Mutating a minibinder against Cas2

An aspartate, set on a strand between a phenylalanine and a leucine, is the most distinctive residue of this site on the CRISPR-associated endoribonuclease Cas2 from Eubacteriales. The binder is an 86-residue helical miniprotein. Every structure and binding effect here is computed, not measured.

Target: MRVIVFFDLPVLTESNRREYRTFRKFLIKSGFMMVQESVYCKLAQNSSVADIVVDNIKKNKPPEGLVQVLRVTEKQYNKMDFIVGEIIYVQ

Starting binder: GRKYQARKFRELLDSFGRARKAIERRVRPPLQSAARIELTRTLAEVFSEMLEIEGVSEAELRRLYEALIRRFKDAAAAIVERFAAQ

The two are predicted to dock like this:
């Protein structure tokens, strides 16, 4: 099972930019890999682990912006040909 | 087949990337965050709808994926134009 996070946060104020950096660092430290700007993915061994991952995201939710979370089965994930870390986010 | 589906998810993500670049080029800096948030919300919605399609023929799958990607591209263009006009 995979957890995919779509996020975009305001960056107009210094507080906004700080919250953006904090949330992005939280995802990276939590084991998410960037698929593309605003799109992050993490492996979860099962539904129970995915629940814990989602709960941790909720606990670290920034005050403003969009954070949307999808749970994806391995069958669904295998339908997608993600190239993590090489091509997609060099833009 | 799986290759078709993977190519369509890649096409969706490529379209998202292009729209983000259009926001950077055409939307005034104070408005760019709002435009990106709307764009990302639209991406997540279309992405989720594509993932949830099951139990349909290959022909129906292609038709649904094509329609969903067209919907994303149209919505993304509308977002860029709306914010660029401000």
């Amino acid at each position: 099972m995979r957890v995919i996070v779509f996020f975009d946060l305001p960056v107009l104020t210094e507080s906004n930019r700080r919250e953006y950096r904090t949330f992005r660092k939280f995802l990276i430290k939590s084991g998410f890999m960037m698929v593309q700007e605003s799109v992050y993915c993490k492996l979860a061994q099962n539904s129970s682990v995915a629940d814990i991952v989602v709960d941790n995201i909720k606990k670290n939710k920034p005050p403003e912006g969009l954070v949307q979370v999808l749970r994806v089965t391995e069958k669904q994930y295998n339908k997608m040909d993600f190239i993590v870390g090489e091509i997609i986010y060099v833009q | 087949g799986r290759k078709y589906q993977a190519r369509k998810f890649r096409e969706l993500l490529d379209s998202f990337g292009r729209a983000r670049k259009a926001i950077e080029r055409r939307v005034r800096p104070p408005l760019q965050s709002a435009a990106r948030i709307e764009l990302t919300r639209t991406l997540a919605e279309v992405f989720s709808e594509m993932l949830e399609i099951e139990g349909v023929s290959e022909a129906e799958l292609r038709r649904l994926y094509e329609a969903l990607i067209r919907r994303f591209k149209d919505a993304a263009a509308a977002i860029v134009e709306r914010f660029a006009a401000q």

That aspartate is target Asp8, which pairs with binder Arg20 on helix 1 and Arg36 on helix 2. Each variant is compared with the parent sequence, meaning the best design so far. Residues belong to the binder unless marked as the target's.

1. F9Y/S48Y is up first, and it is predicted to bind far more loosely than the parent sequence. Phe9 rests on target Met80 and Ser48 on target Leu70, but the variant finds no reliable placement. A hydroxyl beside methionine or a bulky ring replacing serine could be responsible.

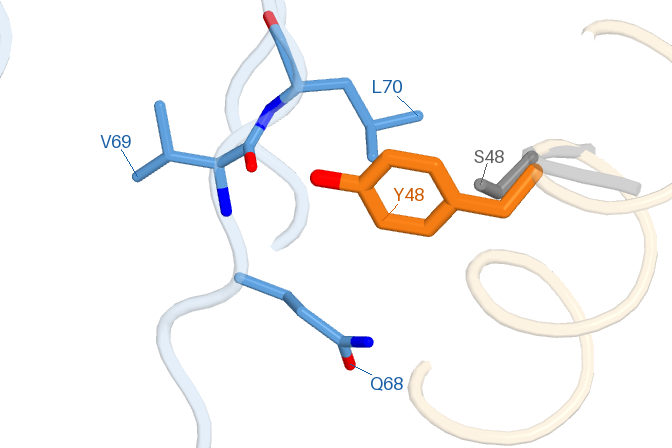
S48Y overlaid on the parent's pose near target Gln68, Val69 and Leu70, with the old side chain gray, the new one orange and target residues blue. Here and below, any dashes link polar atoms that lie close in one sampled model; the description keeps to bonds found in a majority of the models.

2. According to the prediction, R36V/E54D makes the binder much worse at holding the target. No dependable complex emerges. Valine cannot replace the salt bridge from Arg36 to target Asp8, a likelier cause than shortening Glu54, which only grazes target Gln76.

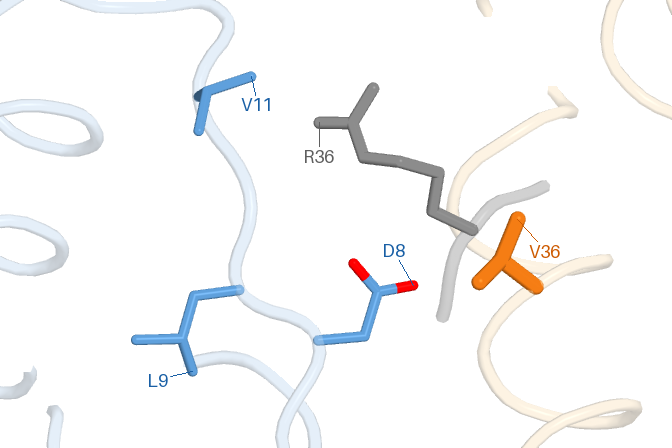
R36V beside target Asp8, Leu9 and Val11.

3. F16T yields a binder expected to grip far less firmly. Phe16 lies against target Ser38, and with threonine the binding mode becomes uncertain. A short, branched side chain probably cannot fill the ring's space.

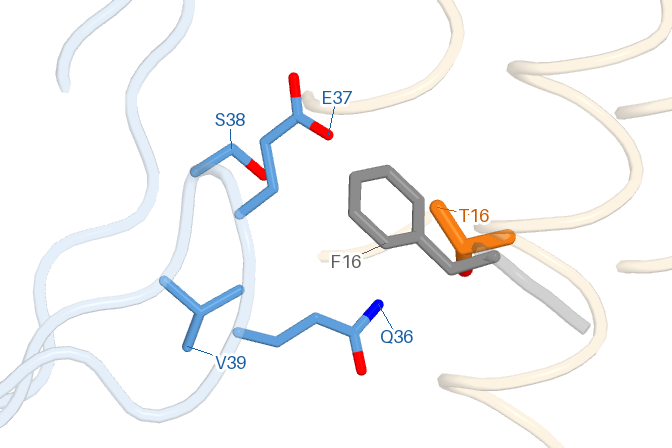
F16T beside target Gln36, Glu37, Ser38 and Val39.

4. Against the parent sequence, I37M/R41K likely loses on binding. Residue 37 shifts from target Asp8 to target Gly65 and Leu66, while Lys41 only skims the Leu66 that arginine lay against. Ser33 also loses its hydrogen bond to the backbone of target Val11. New bonds to target Lys75 and Lys79 apparently do not compensate.

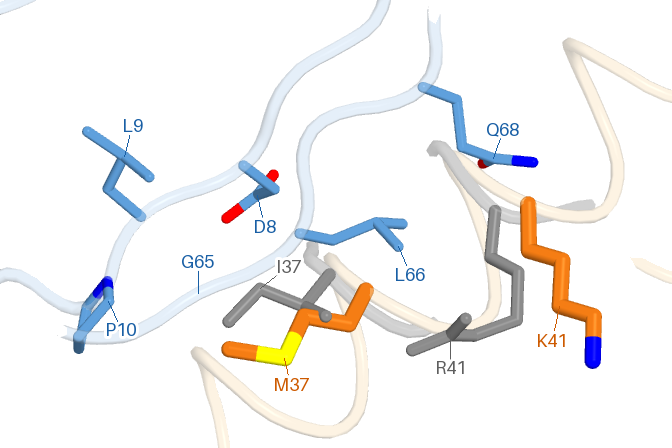
I37M/R41K near target Asp8, Gly65, Leu66 and Gln68.

5. With L51W, predicted binding is severely compromised. Leu51 nestles among target Val72, Gln76 and Met80, and its backbone hydrogen-bonds to that glutamine. The variant cannot be placed with confidence, suggesting that tryptophan fits this recess poorly.

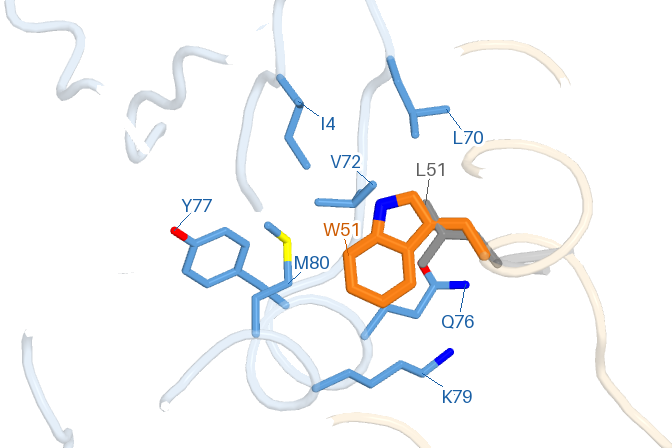
L51W among target Val72, Gln76 and Met80.

6. The computed verdict on S33L/S48A is that binding worsens. Leu33 touches target Asp8, Leu9 and Pro10 but gives up serine's hydrogen bond to the backbone of target Val11. Ala48 retains little contact with target Leu70. Either loss could matter, though it looks as if greasy contact is a poor substitute for that bond.

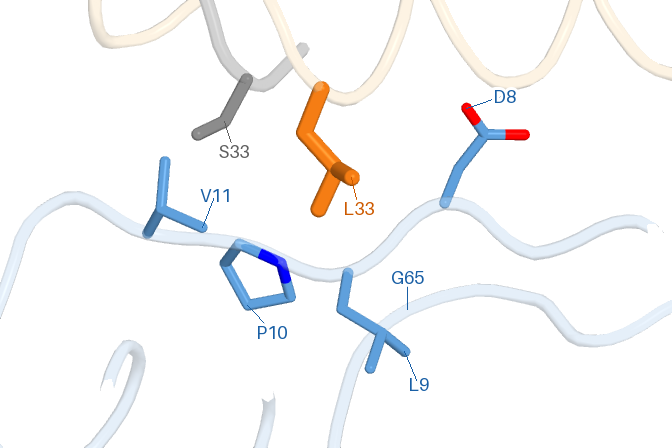
S33L beside target Asp8, Leu9, Pro10 and Val11.

7. R20E/A44L comes next, and it is modelled as a far looser binder, with no trustworthy pose. Arg20 forms salt bridges with target Asp8 and Glu37 and hydrogen-bonds to target Ser38, so glutamate would put like charges together. Leucine may also be too large where Ala44 meets target Phe6 and Gln68.

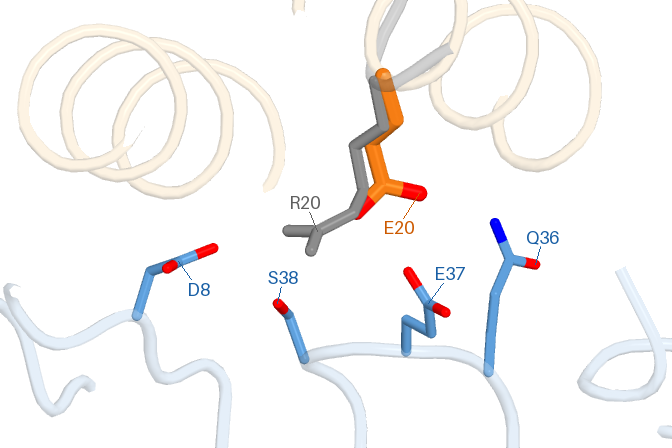
R20E overlaid on the parent's pose near target Asp8, Glu37 and Ser38.

8. The prediction has F16H/E24K making the binder better at holding the target. His16 trades phenylalanine's contact with target Ser38 for a hydrogen bond to target Gln36, which Leu13 now also leans on. Unlike threonine, histidine keeps a flat ring while adding polarity, which plausibly suits this patch. Residue 24 makes no lasting contact either way, though its charge could contribute. Both mutations enter the parent sequence.

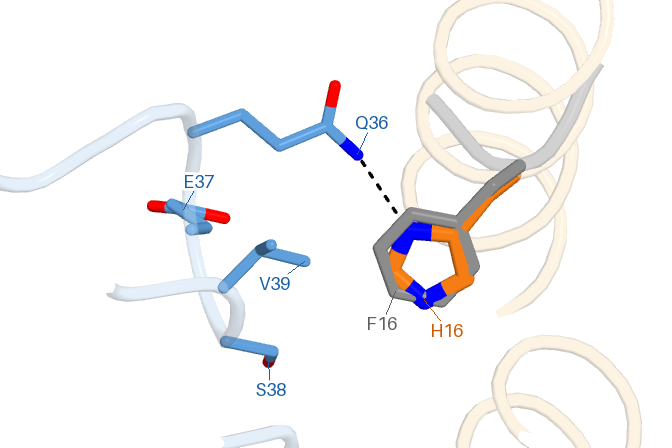
F16H beside target Gln36, Glu37, Ser38 and Val39.

9. R2M/P29K gives a binder predicted to grip much less firmly, and its position on the target is unresolved. Arg2 only brushes target Asn78 and Lys79, and Pro29 target Leu12. Such light contacts do not explain the size of the drop.

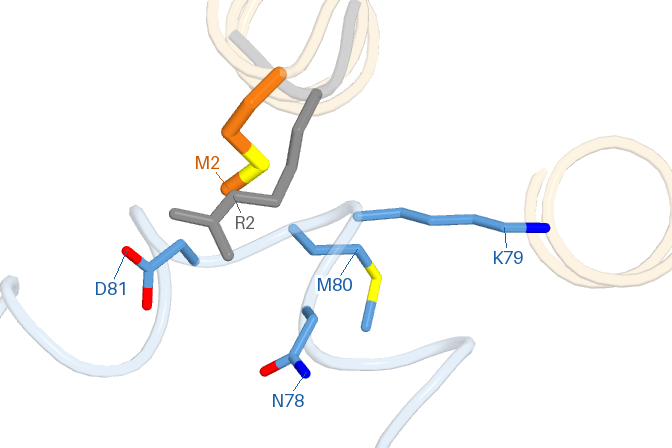
R2M overlaid on the parent's pose near target Asn78, Lys79, Met80 and Asp81.

10. L43W/E54Y likely loses heavily to the parent sequence in predicted binding. Leu43 sits against target Phe6, while Glu54 lightly touches target Gln76 and Lys79. No convincing complex forms, perhaps because tryptophan crowds the phenylalanine, though the tyrosine may share the blame.

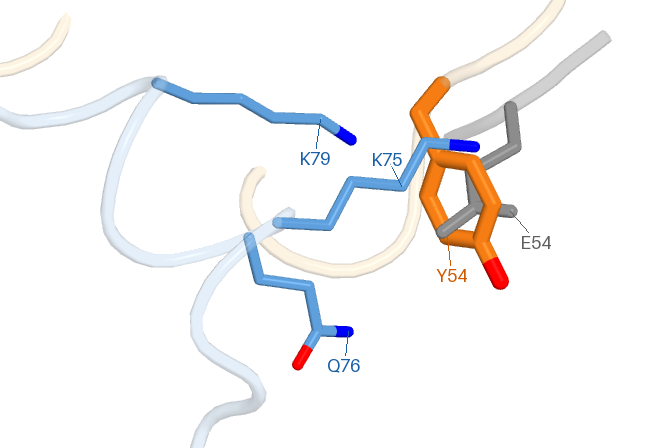
E54Y overlaid on the parent's pose near target Lys75, Gln76 and Lys79.

11. If F9E/Y65H were made, binding would probably be badly compromised. The model cannot settle on a pose. Glutamate puts a charge where Phe9 covers target Met80, a more obvious problem than changing Tyr65, which hardly reaches target Lys79.

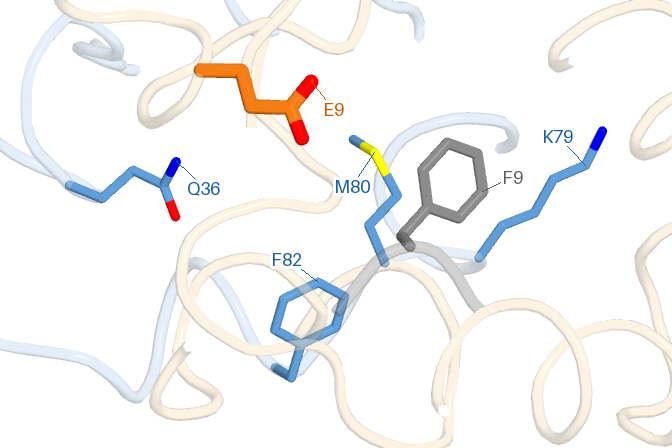
F9E overlaid on the parent's pose near target Lys79, Met80 and Phe82.

12. For D14N/S33E, the computed verdict is much worse binding, without a reliable docked structure. Asp14 has no stable target contact, whereas Ser33 touches target Pro10 and bonds to the backbone of target Val11. Glutamate may be too long for that close approach.

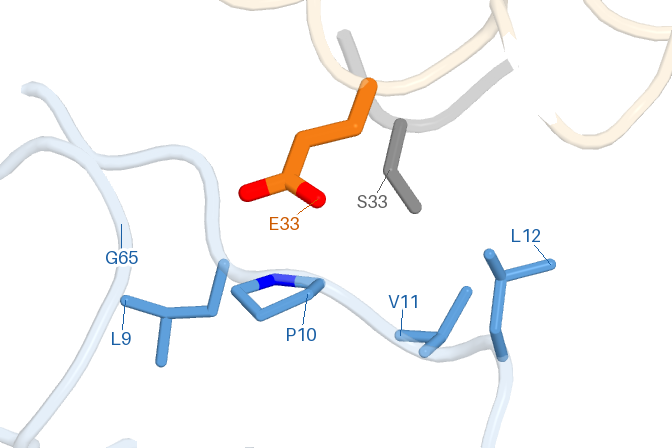
S33E beside target Pro10, Val11 and Leu12.

13. R36G/F47Y is predicted to be far looser than the parent sequence, leaving the pose in doubt. Glycine removes Arg36's salt bridge to target Asp8 and its hydrogen bond to the backbone of target Leu9, and may destabilize the helix. Tyrosine adds a hydroxyl where Phe47 meets target Ile4, Phe6 and Met80. This pair cannot separate the two effects.

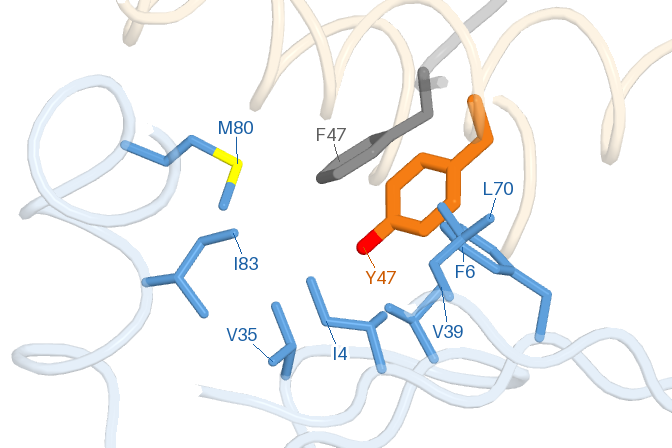
F47Y overlaid on the parent's pose near target Ile4, Phe6 and Met80.

14. According to the prediction, L13A/S33D improves the binder's hold. Asp33 touches target Pro10 and Val11 and hydrogen-bonds to the backbone of both Val11 and Leu12. A short carboxylate is well suited to accepting bonds from loop amides, which could explain why it fares better than leucine or glutamate. Ala13 gives up leucine's contact with target Phe82 and most of that with target Gln36, and His16 loses its hydrogen bond. Aspartate is the likelier contributor, but it is not tested alone. Both mutations carry forward.

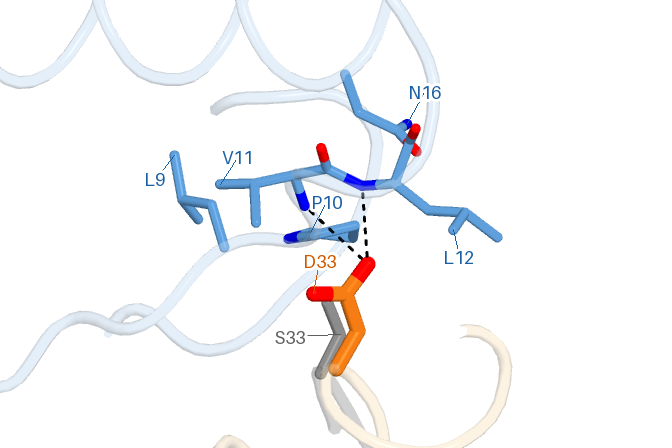
S33D beside target Pro10, Val11 and Leu12.

15. R36Y/E54D yields a binder expected to grip far less firmly, again with no credible placement. Tyrosine offers bulk but no positive charge for target Asp8. Every replacement of Arg36 has fared poorly, which points to the salt bridge, although each comes with a second mutation, here the recurring E54D.

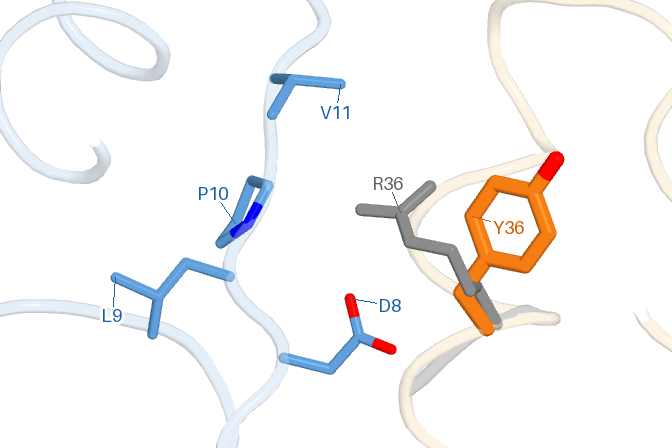
R36Y overlaid on the parent's pose near target Asp8, Leu9, Pro10 and Val11.

16. Against the parent sequence, L51H likely loses by a wide margin in modelled binding. Leu51 now contacts target Gln76 and Met80, with a backbone hydrogen bond to target Lys79. Histidine, like tryptophan, leaves no well-defined complex, so this spot seems to prefer an aliphatic side chain to a ring.

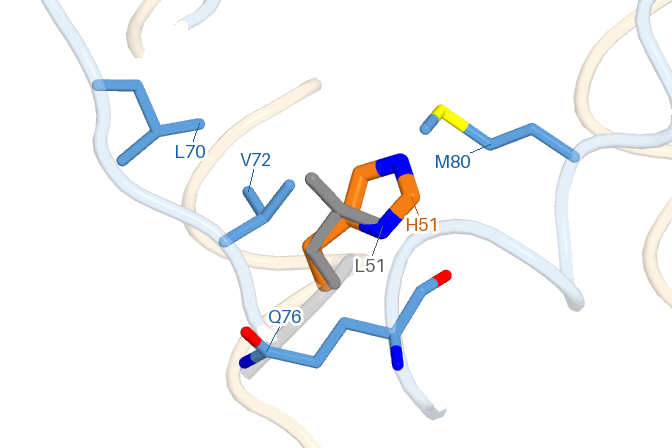
L51H overlaid on the parent's pose near target Val72, Gln76 and Met80.

17. With E52L, predicted binding is greatly improved. Glu52 only grazes target Gln76, while leucine lightly touches target Leu70, Val72, Gln76 and Lys79. Glu54 gains a hydrogen bond to target Gln76, as Leu51 loses contact there and Leu43 leaves target Phe6. Removing a charge beside a greasy patch may help, but these modest changes do not fully explain so large a gain. E52L joins the parent sequence.

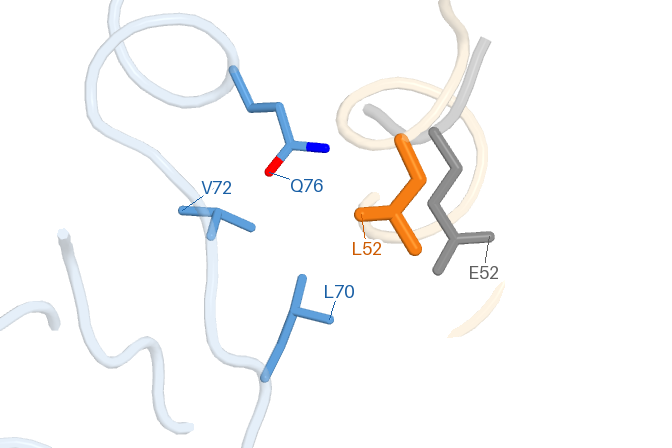
E52L beside target Leu70, Val72 and Gln76.

18. The computed verdict on F47Y alone is that binding stays about level. Tyrosine keeps phenylalanine's contacts with target Phe6 and Met80 and adds target Val39. This suggests R36G drove the loss in variant 13, although the parent sequence has changed since then. Phe47 stays.

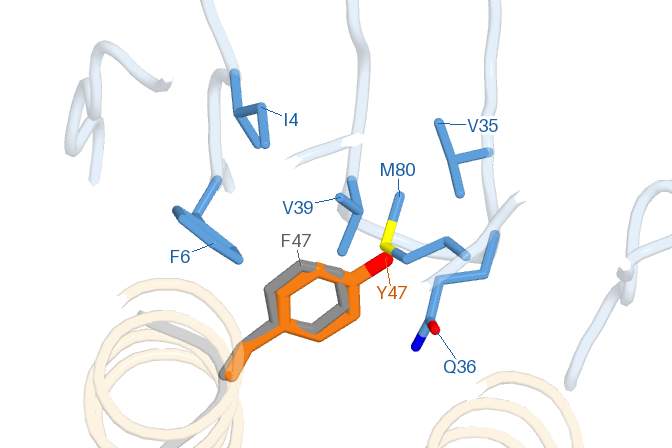
F47Y among target Phe6, Val39 and Met80.

19. R2Y/A6V is predicted to bind about as tightly as the parent sequence. Tyr2 exchanges arginine's faint contacts with target Asn78, Lys79 and Asp81 for target Phe82. Val6 also reaches that ring and preserves alanine's backbone-to-backbone hydrogen bond with target Lys79. The added contact brings no evident benefit, and neither mutation is kept.

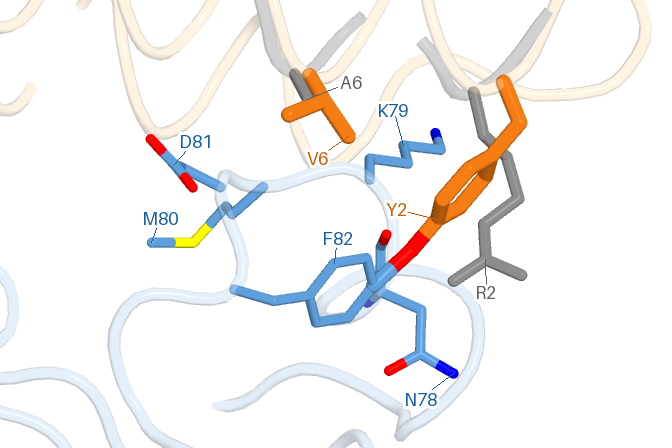
R2Y/A6V near target Asn78, Lys79, Asp81 and Phe82.

The best design carries L13A/F16H/E24K/S33D/E52L. It has a confidently modelled interface and is predicted to bind far better than the starting binder.

Final binder: GRKYQARKFRELADSHGRARKAIKRRVRPPLQDAARIELTRTLAEVFSEMLLIEGVSEAELRRLYEALIRRFKDAAAAIVERFAAQ

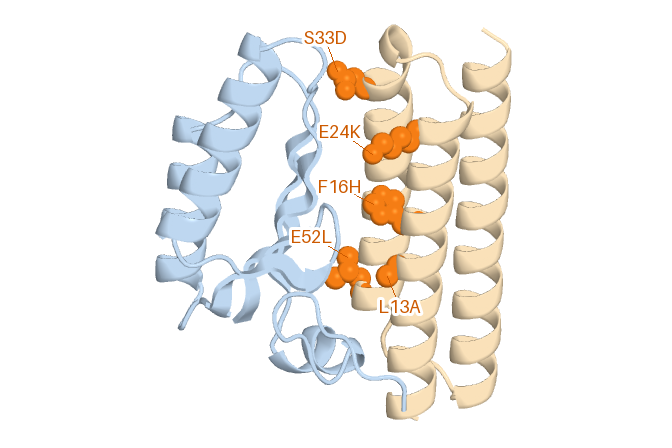
The final complex, with the target pale blue, the binder pale orange and side chains that differ from the start as orange spheres.

For this target, the predictions favor arginines at binder positions 20 and 36 around target Asp8, with Arg20 also reaching target Glu37 and Ser38. Position 33 does best with a short hydrogen-bond acceptor facing the backbone of target Val11 and Leu12. Position 16 appears to need a ring, with histidine ending up against target Glu37. Thr40 also bonds to target Asp8, and Ile37 and Arg41 are worth retaining beside it.

Around target Phe6 and Met80, the predictions favor Phe9, phenylalanine or tyrosine at 47, and Leu51, with leucine at 52 bordering target Leu70 and Val72. They argue against rings at 51 and a small side chain at 16. More tentatively, since the evidence comes from paired mutations, avoid losing either key arginine, placing acids at 9 or 20, lengthening residue 33 beyond aspartate, or adding bulk at 43, 44 and 48.